Nanobody design against a bacterial STAS domain-containing protein

The target is a bacterial STAS domain-containing protein, with this sequence: MGGGRKFQACIFREAQKEMNFLVERKGNFLVIIYNSEFIADDTSEIKRSVYDNFDVKEVILDISGVKLVSTPSLGALLSIHKHCIQYDKKLTLVGLSPYIKEIFALTKLVRVFNIKESVEEVLNEAKNESIDSESKKS

The starting nanobody, numbered sequentially along its chain, is: QVQLVESGGGLVQPRGSLRLSCAASGFLSLFWEVSWYRQAPGKEREMVSTINFLRNSTNYSDSVKGRFTISRDNAKNTVYLHMNSLKPEDTAVYYCNAKRGSLNPWGQGTQVTVSS

All structures here are computer models, and every effect on binding is predicted from them rather than measured.

The first design changes the nanobody's Phe53 to Asn, in CDR2, and is predicted to strengthen binding greatly. The phenylalanine only grazes target Leu22, whereas the smaller asparagine packs against it. Elsewhere, nanobody Trp32 gains contact with target Gly65, and nanobody Ser102 loses a backbone hydrogen bond to target Ser64. Removing a bulky ring may let the loops settle better against the target. This becomes the working design.

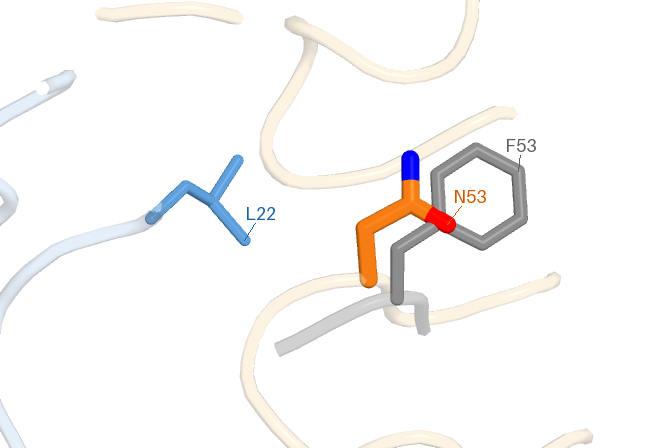
Phe53 to Asn beside target Leu22, with the old side chain in gray, the new one in orange and the target in blue. Dashes in these pictures mark polar contacts in a single prediction; the text follows the consensus of the predictions, so the two can differ.

Mutating Ser29 to Asp, in CDR1, raises computed binding. The serine donates or accepts a hydrogen bond with target Glu24. The aspartate instead packs against Glu24 and forms a salt bridge with target Lys26. Placing two carboxylates close together normally carries a cost, but attraction to the lysine appears to outweigh it. Asp29 joins Asn53 in the working design.

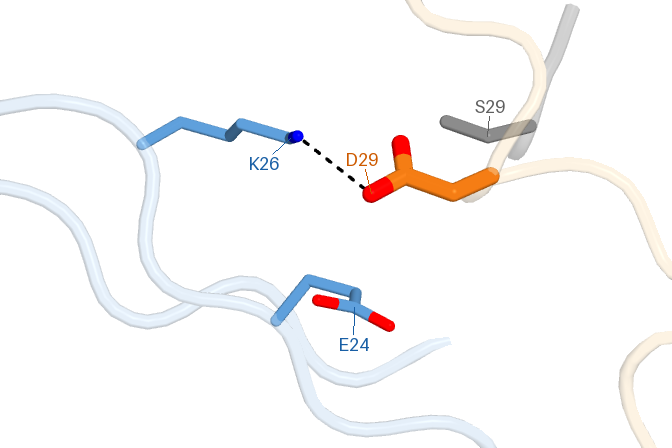
Ser29 to Asp, with target Glu24 and Lys26.

Also in CDR1, Phe27 to Thr is predicted to weaken binding. The phenylalanine lies against target Lys26 and Leu123, while the shorter threonine reaches only Lys26. A salt bridge appears between nanobody Arg55 and target Glu18, but it does not seem to repay the lost hydrophobic contact. Phe27 stays.

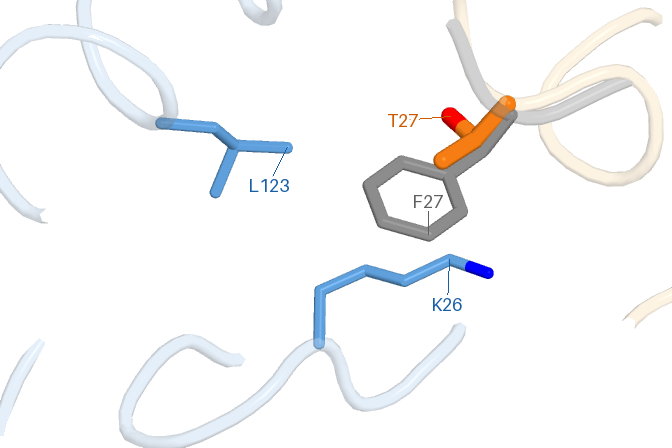
Phe27 to Thr, with target Lys26 and Leu123.

The CDR1 mutation Phe31 to Asp is predicted to destabilize the complex severely. Phe31 makes only glancing contact with target Leu22, and the aspartate variant has no reliably modelled binding position. So light a contact does not explain the loss. The ring may support the shape of the loop, or an added negative charge may be poorly tolerated here. The working design keeps Phe31.

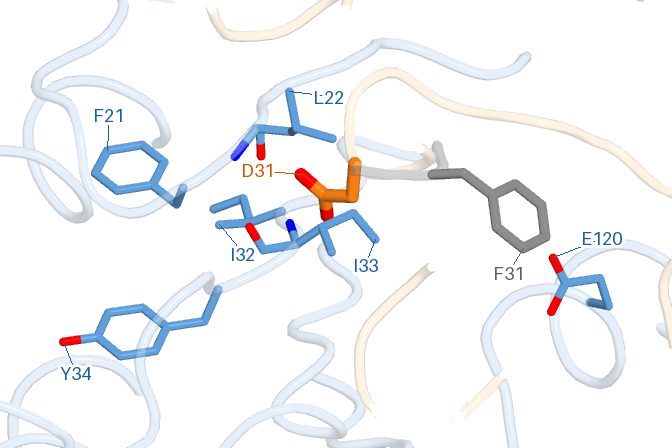
Phe31 to Asp, overlaid on the earlier design's pose, with target residues including Phe21, Leu22 and Ile33.

With Phe27 changed to Met, computed binding goes down. Methionine is long and nonpolar, and it reaches target Lys26 and Leu123 just as phenylalanine does. However, the nanobody's framework residue Val2 loses contact with target Glu120, and its Trp32 with target Gly65. Reaching the same neighbors is apparently not enough, and a flat, rigid ring may seat this region better than a flexible chain. The mutation is dropped.

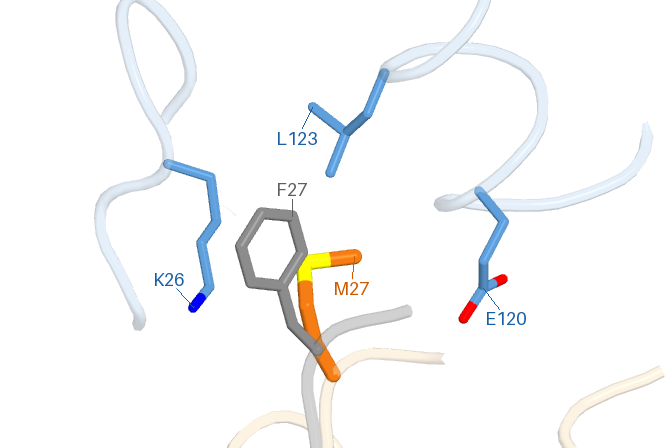
Phe27 to Met, with target Lys26, Glu120 and Leu123.

Replacing Leu30 with Met, in CDR1, is predicted to weaken binding sharply. Leucine packs against Glu24, Lys26, Val31 and Ile33 on the target's strands. Methionine keeps the first three but trades Ile33 for the helix residue Val119. In CDR2, Asn53 loses target Leu22 and Leu54 loses target Phe21, although Arg55 gains a salt bridge to target Glu18. The longer, unbranched side chain may shift the nanobody enough to loosen its neighboring loop. Leu30 is retained.

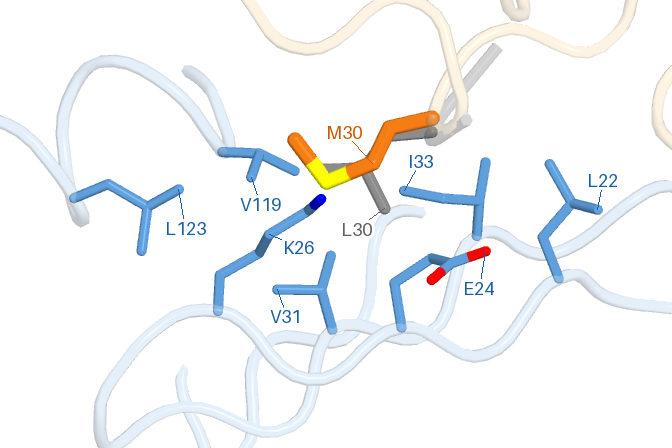
Leu30 to Met, with target residues including Glu24, Lys26, Val31, Ile33 and Val119.

In CDR3, Arg100 to Phe brings a large fall in computed binding. The arginine packs on target Ile33 and forms salt bridges with target Asp62 and Glu120. Phenylalanine offers a nonpolar surface but no charge to pair with these acids, which probably explains why the variant cannot be placed on the target with confidence. Arg100 stays.

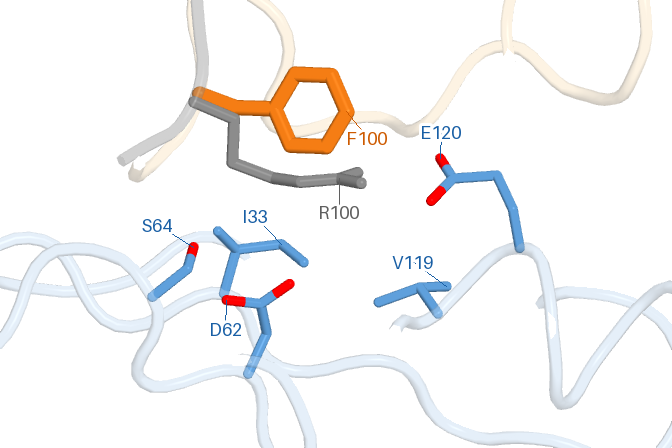
Arg100 to Phe, overlaid on the earlier design's pose, with target residues including Ile33, Asp62 and Glu120.

Changing Trp32 to Asn, in CDR1, is predicted to destabilize the complex greatly. Tryptophan rests against the target's loop residues Asn35 and Gly65, while the asparagine variant yields no dependable model of the complex. A small polar amide presumably offers too little nonpolar surface to replace the indole ring. The working design is unchanged.

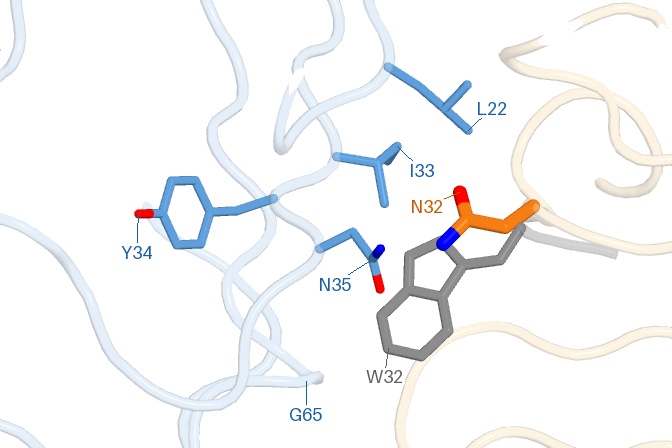
Trp32 to Asn, overlaid on the earlier design's pose, with target residues including Leu22, Ile33, Asn35 and Gly65.

At the same position, Trp32 to Ile is predicted to strengthen binding greatly. Isoleucine gives up the contact with target Gly65, keeps Asn35, and now packs against target Leu22 and Ile33. Both asparagine and isoleucine are much smaller than tryptophan, so size alone cannot account for their opposite effects. The likelier explanation is that a compact, branched hydrocarbon suits the aliphatic side chains on the target's strands. The working design now carries Asp29, Ile32 and Asn53.

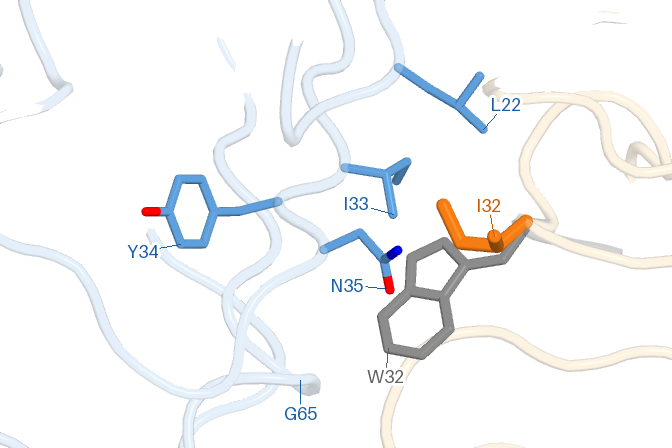
Trp32 to Ile, with target residues including Leu22, Ile33, Asn35 and Gly65.

Computed binding goes down when Phe27 is changed to Gln. Glutamine packs against target Lys26 and adds a hydrogen bond to it, but loses the phenylalanine's contact with target Leu123. Taken with the threonine and methionine results, this suggests that a broad aromatic face spanning both residues is worth more than a polar bond or a flexible nonpolar chain. Phe27 is kept.

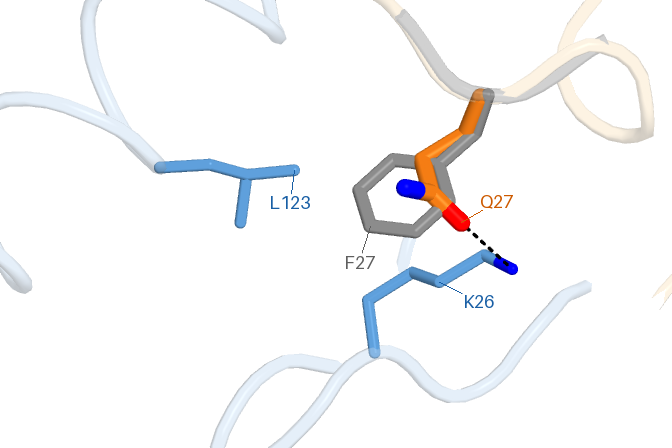
Phe27 to Gln, with target Lys26 and Leu123.

The mutation Arg100 to Val is predicted to weaken binding severely. Valine is short and uncharged, so it cannot reproduce the salt bridges to target Asp62 and Glu120, and the model finds no convincing bound arrangement. Large and small hydrophobic replacements thus fare similarly, pointing to the positive charge as the likely requirement. The working design retains arginine.

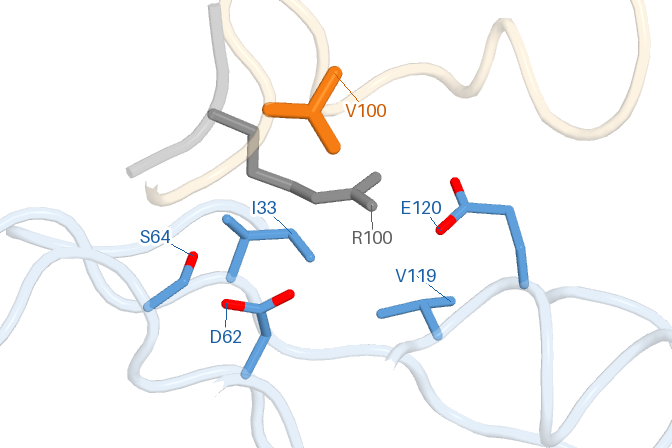
Arg100 to Val, overlaid on the earlier design's pose, with target residues including Ile33, Asp62 and Glu120.

Substituting His for Leu30 is predicted to destabilize the complex greatly. In the current working design, leucine packs against target Glu24, Lys26 and Val31, whereas with histidine the nanobody's placement becomes uncertain. A flat, polar ring is probably a poor match for a surface formed by valine and the hydrocarbon stems of charged side chains. Leu30 stays.

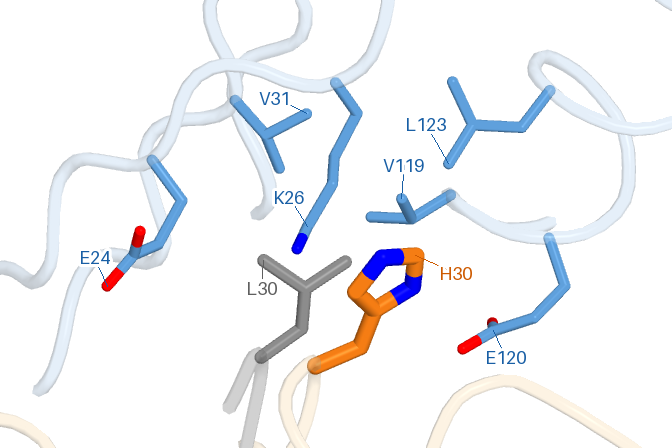
Leu30 to His, overlaid on the earlier design's pose, with target residues including Glu24, Lys26 and Val31.

In CDR3, Gly101 to Tyr lowers computed binding. Glycine just brushes target Ser64 and Gly65, while tyrosine packs against both and against target Asn35. Nanobody Arg55 also gains contact with target Glu18, but nanobody Ile32 loses target Ile33. The added bulk may win contacts with the target's loops at the expense of more valuable hydrophobic packing. The mutation is not carried forward.

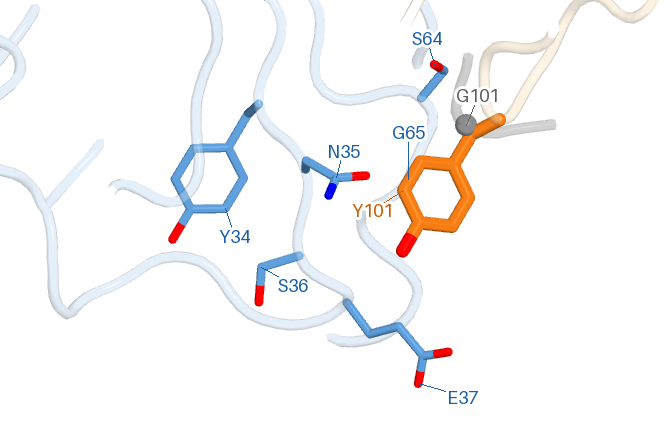
Gly101 to Tyr, with target residues including Asn35, Ser64 and Gly65.

Changing Gly101 to Glu is predicted to weaken binding sharply. The light contacts with target Ser64 and Gly65 give way to a complex that cannot be modelled reliably. As with tyrosine, a side chain may crowd this spot or restrict a backbone shape that glycine allows. The larger loss could reflect repulsion from nearby target Asp62. Gly101 is retained.

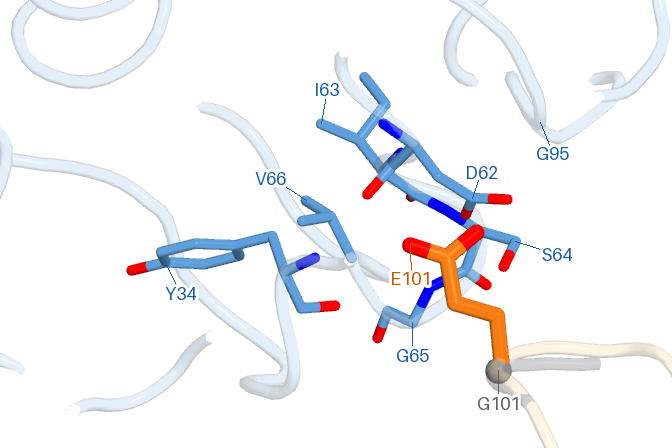
Gly101 to Glu, overlaid on the earlier design's pose, with target residues including Asp62, Ser64 and Gly65.

With Leu30 changed to Asn, computed binding falls steeply. Leucine's packing against target Glu24, Lys26 and Val31 is reduced to faint contacts with these and surrounding residues. Nanobody Arg100 gains contact with target Val119, apparently without making up the difference. Asparagine resembles leucine in outline but is polar, while methionine is nonpolar but differently shaped, so the site seems to need both leucine's shape and its hydrophobicity. The working design keeps Leu30.

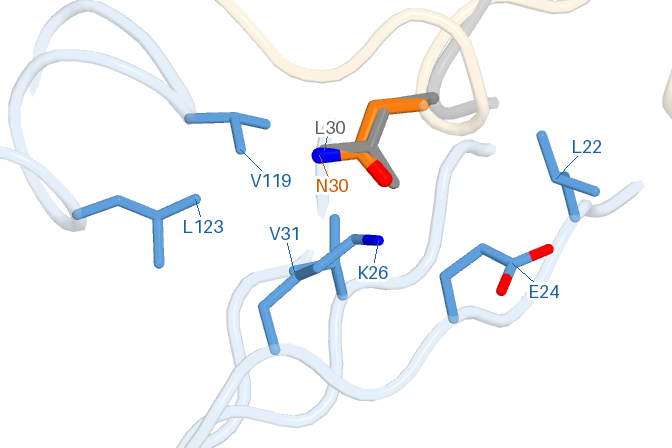
Leu30 to Asn, with target residues including Glu24, Lys26 and Val31.

The best design overall combines Ser29 to Asp, Trp32 to Ile and Phe53 to Asn. Its interface is modelled with confidence, and it is predicted to bind far more strongly than the starting nanobody. Its sequence is: QVQLVESGGGLVQPRGSLRLSCAASGFLDLFIEVSWYRQAPGKEREMVSTINNLRNSTNYSDSVKGRFTISRDNAKNTVYLHMNSLKPEDTAVYYCNAKRGSLNPWGQGTQVTVSS

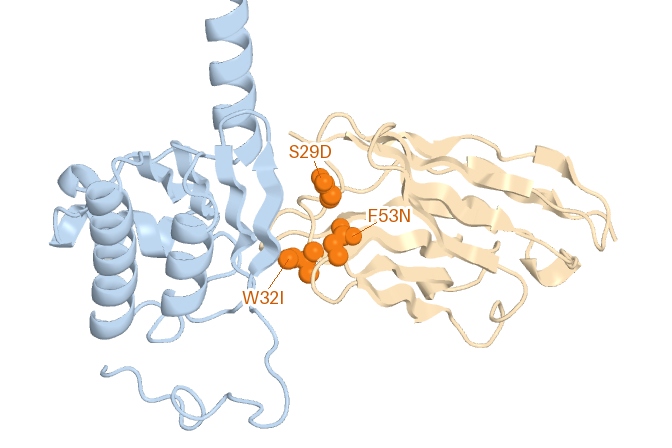
The whole final complex, with the target in pale blue, the nanobody in pale orange and the side chains that differ from the start as orange spheres.

The predictions favor a binder that lays well-fitted nonpolar side chains across the target's strands. On the nanobody, that means leucine at position 30 against target Glu24, Lys26 and Val31, and isoleucine at 32 against target Leu22, Ile33 and Asn35. Phenylalanine is preferred at 27, spanning target Lys26 and Leu123, and the smaller asparagine is preferred to phenylalanine at 53, beside target Leu22. Nanobody Leu54 adds packing on target Phe21, Leu22 and Asn35, though it was never varied. Around this patch, the models favor paired charges: arginine at 100 for target Asp62 and Glu120, and aspartate at 29 for target Lys26.

The predictions argue against polar side chains at nanobody positions 27, 30 and 32, methionine in place of Phe27 or Leu30, and hydrophobic replacements for Arg100. They also favor leaving Phe31 and Gly101 alone, with acidic replacements especially costly, even though both residues make little direct contact with the target.